Student: The target is nicotinate-nucleotide adenylyltransferase from Zooshikellaceae: MTQDSIGVFGSAFNPPTCGHLDAIKQAAPHFTTILLLPAAAHAFNKQMLDFHSRLALLKCFVKDLPKLSCKIEICGIEQDMLSNHPQKPVYTYDVLKLLSEQYAPSAKVQFILGPDNAKPEIWQKFYKADEIKQQWGTFVVQEQEAVRSTLAREKLQSFYKAEDEKRTHIHQQLSKILTPGVLHYIQQHQLYQA

The starting binder is a nanobody: QVQLQESGGGLVQPGGSLRLSCAASGSTFRFHRMGWYRQTPGNQRELVATIFGRGDTKYADSLKGRFTISRENAENTVYLQMNSLKPEDTAIYYCKYKSIFITSGNSNYWGQGTQVTVSS

In silico complex, binder last:
């Protein structure tokens, strides 16, 4: 291998799920390192935990990962960019440009893209989407398990509202959606309540 | 893994000036946040100055106008220019580096500190 390859996987991780685990497993054989990039900015029309809480969950998630053929790193570059210029949107193009400058020329950067974001009508909404594909390329993962953060959040709300006799069953369902450390952390801090 | 080495401290008379420097080495990122903090015995470290990404700066209110933080073009070294020094500026000055690469560990790195003493 003449050049290291860096996969950039952006997501809200709200929370991270077995779906994210599946995506990482698909990507791992193709990169020397995968950077997990939790989104810094909140969508005002979308419920999302603060960055600190999502980062804590992501740390638990990384500890739960199986042995992979690549290195996994959590990268907080979006939070640092937002902190420096709070009124300026954080665009994937700008993130990839900075990361590419850090790693050039010794490693190649590629953007890892989920199937929903790979749909043409969604992808074209990315700032400089054509330039991203041309300069760095995209690695599109397939959805092999229909486990998304929305499902996890819905099941957690059901767990909190349920009678005691039903909570054990819902917990077992959550254990199939979330990795053990993530689920434990959520319960310990009662996250996603209401 | 980031390592920080402060230098430039020493003994100076009131009204004098010192320039502190902090060299970062290891797995650094060019546009990371760096800063200076200071600590007197029995007290918590207090912010002195922070320099962000491409050069935006913030200072503790009580120190504005006397202290200036800057970053060398190679971005692995930051400086703190301290002018019009007063006895109350006597402290250990620490460099801080905040890594964007957050492994299963600490993303905050501190230097060993450099002593600044202002006395007549």
């Amino acid at each position: 291998m003449t050049q290291d390859s860096i996969g950039v996987f952006g997501s809200a991780f709200n929370p991270p799920t077995c779906g994210h685990l599946d995506a990482i497993k698909q990507a791992a054989p193709h990169f020397t390192t995968i950077l997990l990039l939790p989104a810094a900015a909140h969508a005002f029309n979308k419920q999302m935990l603060d960055f600190h809480s999502r980062l804590a969950l992501l740390k638990c998630f990384v500890k739960d990962l199986p042995k992979l053929s690549c290195k996994i790193e959590i990268c907080g570059i979006e939070q640092d960019m937002l902190s420096n210029h709070p009124q300026k949107p954080v665009y994937t193009y700008d993130v990839l440009k900075l990361l590419s400058e850090q790693y050039a020329p010794s490693a190649k950067v590629q953007f890892i893209l989920g199937p929903d974001n790979a749909k043409p009508e969604i992808w074209q909404k990315f700032y400089k989407a054509d330039e991203i594909k041309q300069q760095w390329g995209t690695f599109v993962v397939q959805e092999q398990e229909a486990v998304r953060s929305t499902l996890a959040r819905e099941k957690l709300q059901s767990f909190y509202k349920a009678e005691d006799e039903k909570r054990t069953h819902i917990h077992q369902q959550l254990s199939k959606i979330l990795t053990p450390g993530v689920l434990h952390y959520i319960q310990q801090h009662q996250l996603y309540q209401a | 893994q980031v390592q920080l080495q402060e230098s430039g401290g020493g003994l100076v008379q009131p009204g004098g000036s010192l320039r502190l420097s902090c060299a970062a080495s290891g797995s650094t990122f060019r546009f990371h946040r760096m800063g200076w903090y200071r600590q007197t015995p029995g007290n918590q470290r207090e912010l002195v100055a922070t320099i962000f990404g491409r050069g935006d700066t913030k200072y503790a209110d009580s120190l504005k106008g006397r202290f200036t933080i800057s970053r060398e073009n190679a971005e692995n070294t930051v400086y703190l220019q301290m002018n019009s020094l007063k006895p109350e500026d006597t402290a250990i000055y620490y460099c801080k580096y905040k890594s964007i690469f957050i492994t299963s560990g600490n993303s905050n790195y501190w230097g060993q500190g450099t002593q600044v003493t202002v006395s007549s």

Which site are we looking at?

Tutor: A target surface comprising a strand around E73 to C75, the adjoining G76, and helical stretches around I77 to N84 and K97 to Y103. All structures and outcomes here are computed, and none of these binders has been made or assayed. The starting nanobody has no reliable placement on the target. Numbering runs sequentially along each chain rather than following an antibody scheme.

Student: Round 1 swaps a residue in the binder's CDR3 loop, F101Y. What happens?

Tutor: It is a predicted loss. Tyrosine adds a hydroxyl to the ring, but neither version docks convincingly, so contacts cannot say why that hurts.

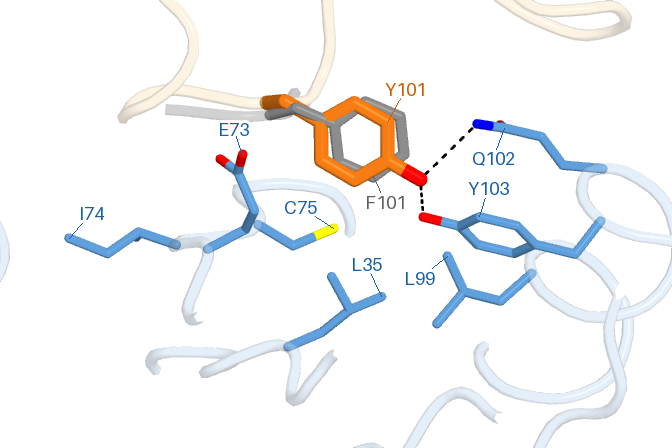
F101Y is shown with target E73, C75 and Y103, the old side chain in gray, the new in orange and target residues in blue. These views use one predicted model apiece and draw its polar contacts as dashes; the text follows the consensus of the predictions, so the two can differ.

Student: What about S104I, also in CDR3, in round 2?

Tutor: That brings a predicted loss too. A small polar side chain becomes a branched hydrophobic one, and the binder's position stays uncertain.

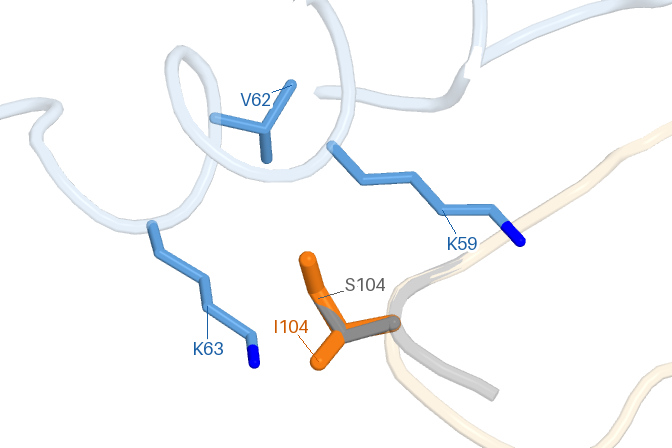
S104I is shown with target K59, V62 and K63.

Student: Round 3 moves to CDR1 with F31K.

Tutor: The prediction is essentially unchanged. A flexible positive side chain replaces an aromatic one, with no dependable interface to interpret.

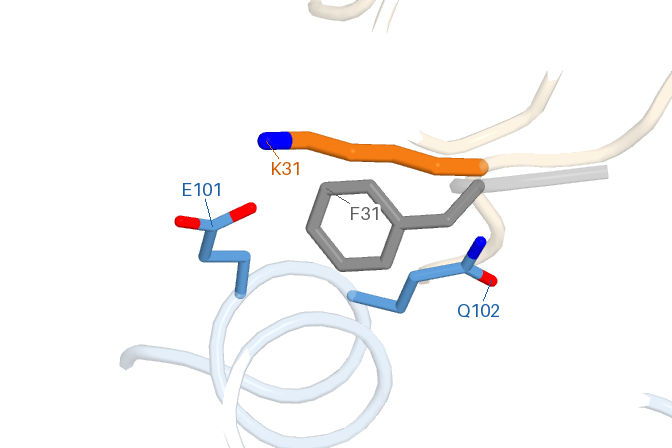
F31K is shown with target E101 and Q102, the old binder laid onto the new pose.

Student: And its neighbor, R30H, in round 4?

Tutor: Another draw. Histidine is shorter than arginine and mostly uncharged, but the placement remains unresolved.

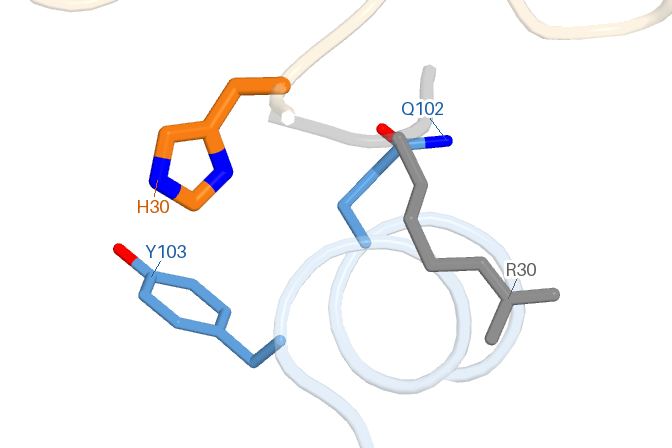
R30H is shown with target Q102 and Y103, the old binder laid onto the new pose.

Student: Round 5 combines CDR2 and CDR3 swaps, G53H+I102S.

Tutor: The pair gives a predicted loss. It removes a flexible glycine and a hydrophobic side chain together, and without a trustworthy structure or separate swaps, neither can be blamed.

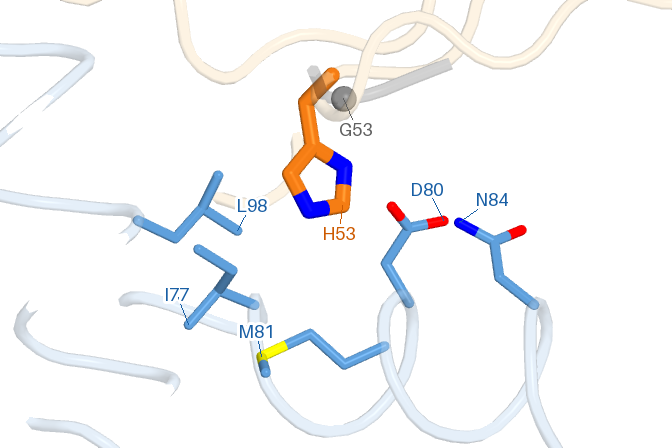
G53H is shown with target D80, M81 and L98, the old binder laid onto the new pose.

Student: How does I100Q in CDR3 fare in round 6?

Tutor: A predicted loss follows. This position may prefer a hydrocarbon to a polar amide, though there are no reliable contacts to check. The starting design is still the current lead.

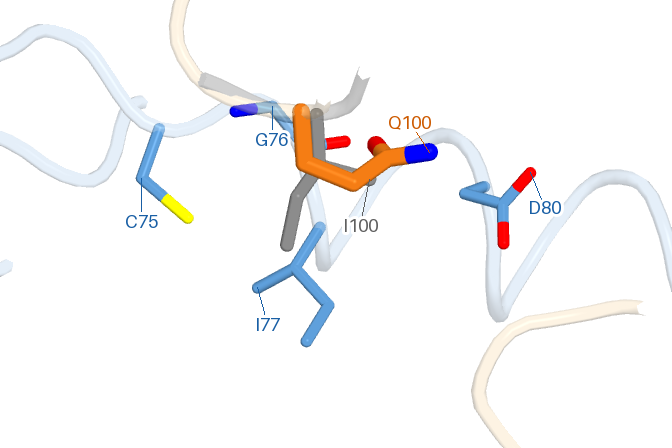
I100Q is shown with target G76, I77 and D80.

Student: Round 7 tries F101I.

Tutor: This is a predicted gain, and it becomes the current lead. The binder now has a credible placement, with I101 resting against target E73. Since tyrosine does worse than phenylalanine and isoleucine better, a large aromatic ring may fit poorly beside this strand.

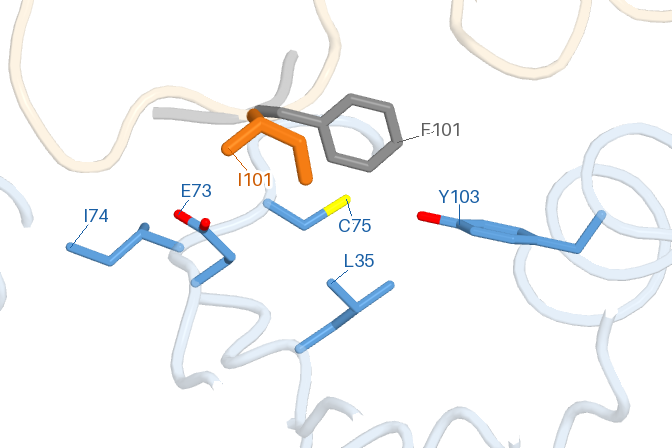
F101I is shown with target E73, I74 and C75.

Student: Round 8 makes two CDR2 swaps, F52L+G55D.

Tutor: Together they yield a predicted gain, and both are kept. Where F52 lies against target N84, L52 meets target D80, M81 and L98, plausibly a better hydrophobic fit. Position 55 makes no lasting contact before or after.

Elsewhere, binder T50 and the D56 backbone gain hydrogen bonds to target N84, and binder K58 bonds to the backbone of target S83. Binder T103 loses its bonds to target E73 and I74. The interface shifts broadly, and neither swap can take sole credit.

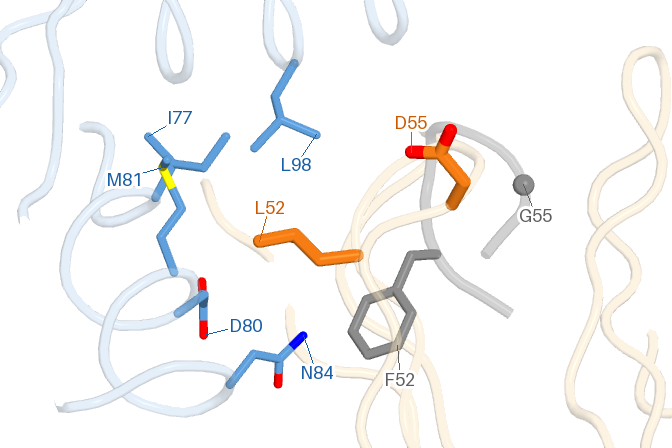
F52L+G55D is shown with target D80, M81, N84 and L98.

Student: What does H32N in CDR1 do in round 9?

Tutor: It leaves the prediction about level and is not kept. Both side chains only graze target Q102. Binder F31 picks up target Y103 and binder R33 hydrogen-bonds to target S83, with no evident net benefit.

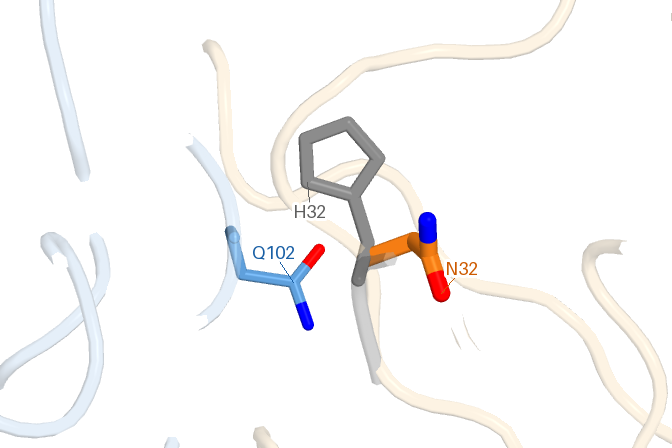
H32N is shown with target Q102.

Student: Round 10 is I100L.

Tutor: A predicted gain makes this the current lead. Either residue forms a backbone-to-backbone hydrogen bond with target G76 and sits against target I77 and D80. Leucine branches farther from the backbone, which may ease that fit, although its unchanged partners do not settle the reason. Meanwhile, binder R33 trades its hydrogen bond to target N84 for packing, binder K58 bonds to that residue's backbone, and binder L52 leaves target D80 and M81.

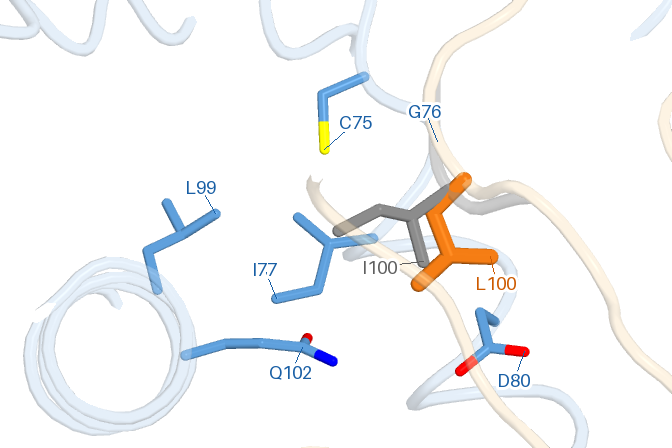
I100L is shown with target G76, I77 and D80.

Student: And I102V in round 11?

Tutor: There is no appreciable change, so isoleucine stays. Valine preserves the backbone pairing with target I74 and the packing against target L55 and I74, and also meets target K59. Either branched hydrophobic residue seems adequate.

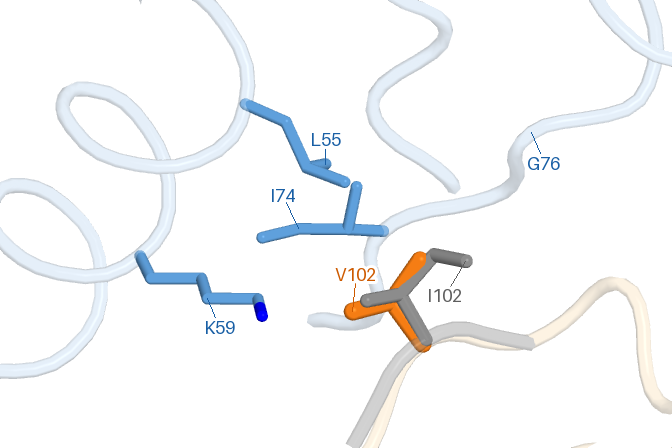
I102V is shown with target L55, K59 and I74.

Student: Round 12 tries R30L.

Tutor: It comes out roughly even and is set aside. R30 leans on target Y103 and hydrogen-bonds to target S106, whereas leucine merely brushes target Q102. Those arginine contacts therefore appear dispensable.

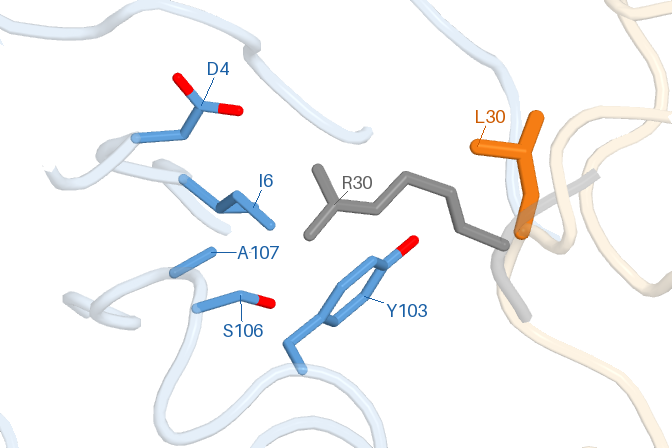
R30L is shown with target Y103 and S106.

Student: Round 13 combines R33K+L100I+S104R.

Tutor: The result is a predicted loss, so the current lead stands. K33 retains arginine's salt bridge to target D80 and hydrogen-bonds to target N84 instead of packing there. I100 keeps the backbone bond to target G76 but loses touch with target D80. R104 puts positive charge near target K63, where serine has no persistent contact. Repulsion and the reversal of I100L are both plausible causes, but this round cannot separate the three swaps.

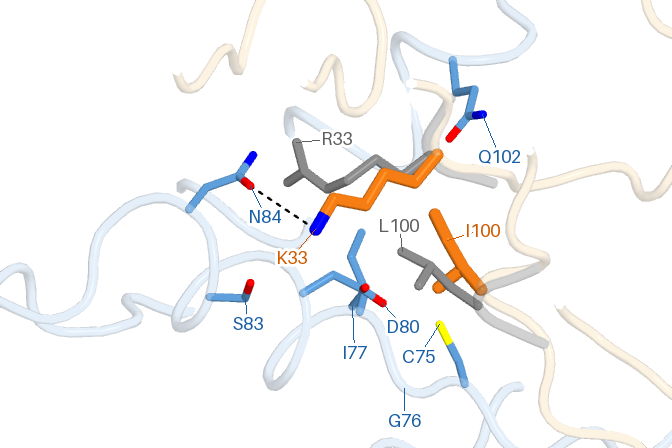
R33K+L100I is shown with target G76, I77, D80 and N84.

Student: What about I101H in round 14?

Tutor: The prediction hardly moves, and I101 remains. In the current lead it rests on target C75, while histidine only skims target E73 and I74. Close hydrophobic packing here may matter less than avoiding the larger rings of phenylalanine and tyrosine.

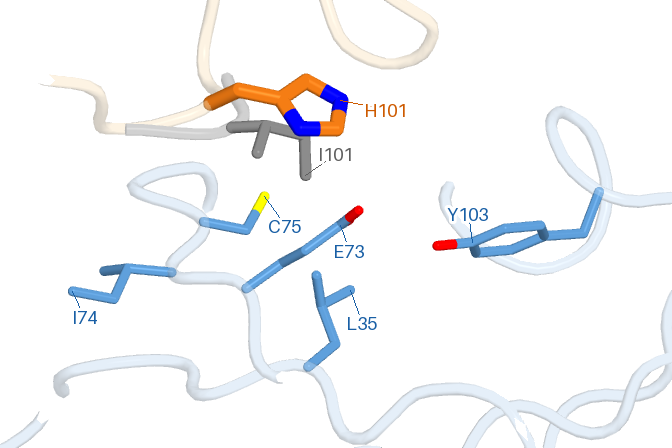
I101H is shown with target E73, I74 and C75.

Student: Round 15 applies H32N to the current lead.

Tutor: Here it produces a predicted gain and is carried forward. In place of histidine's glancing contact, N32 hydrogen-bonds through its backbone to target Q102, and binder F29 settles against target Q102 and Y103. Binder R30 loses target Y103, binder I102 loses target L55, and binder K58 gives up its bond to target N84.

The smaller side chain may let CDR1 sit differently. The same swap is neutral in round 9, before I100L, so its value seems to depend on the surrounding sequence.

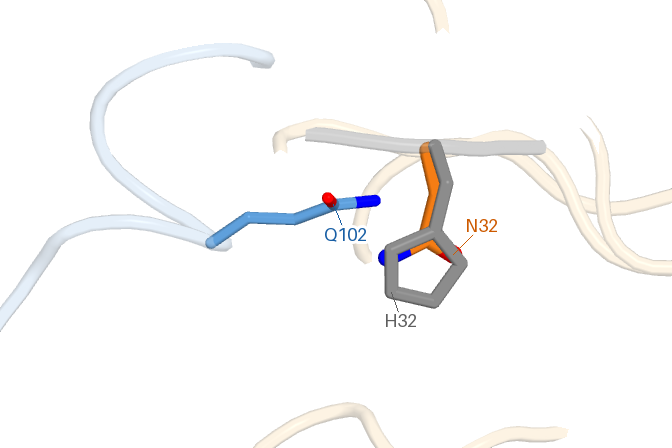
H32N is shown with target Q102.

Student: Round 16 is R54L, in CDR2.

Tutor: That is effectively a tie, and it is not adopted. Both residues lie against target E101 and hydrogen-bond to it through their backbone, suggesting that the positive charge is unnecessary. Binder R30 regains target Y103 and binder I102 regains target L55, while binder F29 loses target Q102 and Y103.

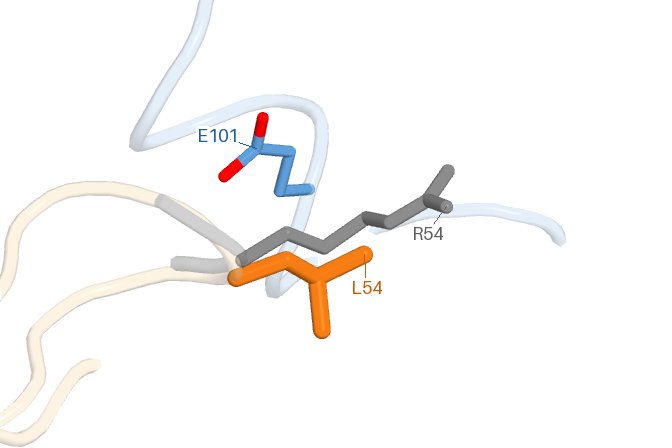
R54L is shown with target E101.

Student: Round 17 tries R54L+N106P+N108D.

Tutor: The combination earns a predicted gain and becomes the current lead. L54 keeps the backbone bond to target E101 but no longer packs there. The binder's L52 backbone gains a bond to target Q102, binder I102 recovers target L55, and binder F31 loses target C75.

Binder positions 106 and 108 make no stable contact in either version. Since R54L alone is neutral, these CDR3 swaps probably contribute, by themselves or with it. Proline might restrain the loop, but the contacts do not establish that.

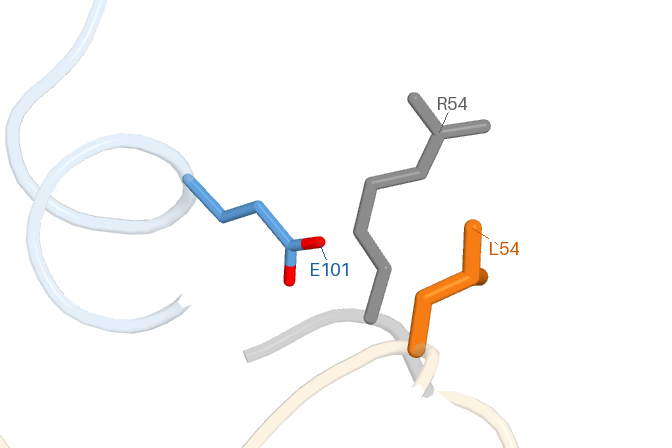
R54L is shown with target E101.

Student: Which design is best overall?

Tutor: The round 17 design, a large predicted gain over the start, with a confidently modelled interface. It carries H32N+F52L+R54L+G55D+I100L+F101I+N106P+N108D.

Its sequence is: QVQLQESGGGLVQPGGSLRLSCAASGSTFRFNRMGWYRQTPGNQRELVATILGLDDTKYADSLKGRFTISRENAENTVYLQMNSLKPEDTAIYYCKYKSLIITSGPSDYWGQGTQVTVSS

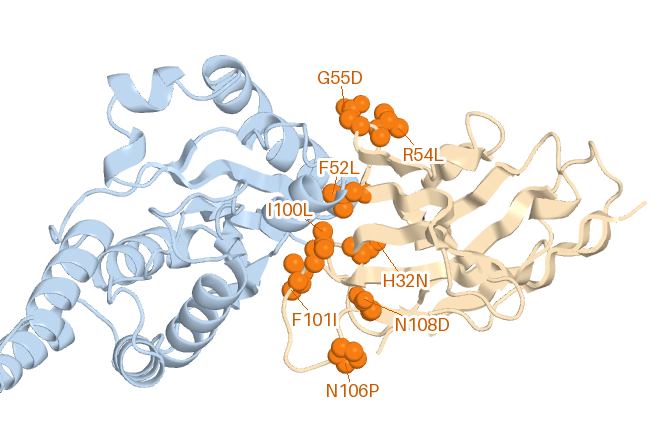
The whole final complex is shown with the target in pale blue, the binder in pale orange and side chains that differ from the start as orange spheres.

Student: So what does this target want from a binder?

Tutor: The predictions favor a CDR3 that pairs its backbone with target I74 and G76 and supplies aliphatic side chains: leucine at binder position 100, isoleucine or valine at 102, and isoleucine at 101, where histidine is also tolerated. Binder F31 and L52 cover the hydrophobic patch around target I77 and L98, while binder F29 and F31 lie against target Q102 and Y103.

Polar contacts surround that packing. The backbones of binder N32, L52 and L54 bond to target Q102 or E101, and framework N73 bonds to the backbone of target E101. Binder R33 and K98 form salt bridges with target D80, binder D55 pairs with target K97, and binder D56 hydrogen-bonds to target H85, though no round isolates these charged residues' contributions.

The predictions argue against phenylalanine or tyrosine at binder position 101. More tentatively, they discourage glutamine at 100, seen only without a reliable placement, and serine at 102 or a positive charge at 104 near target K63, each seen only alongside other swaps.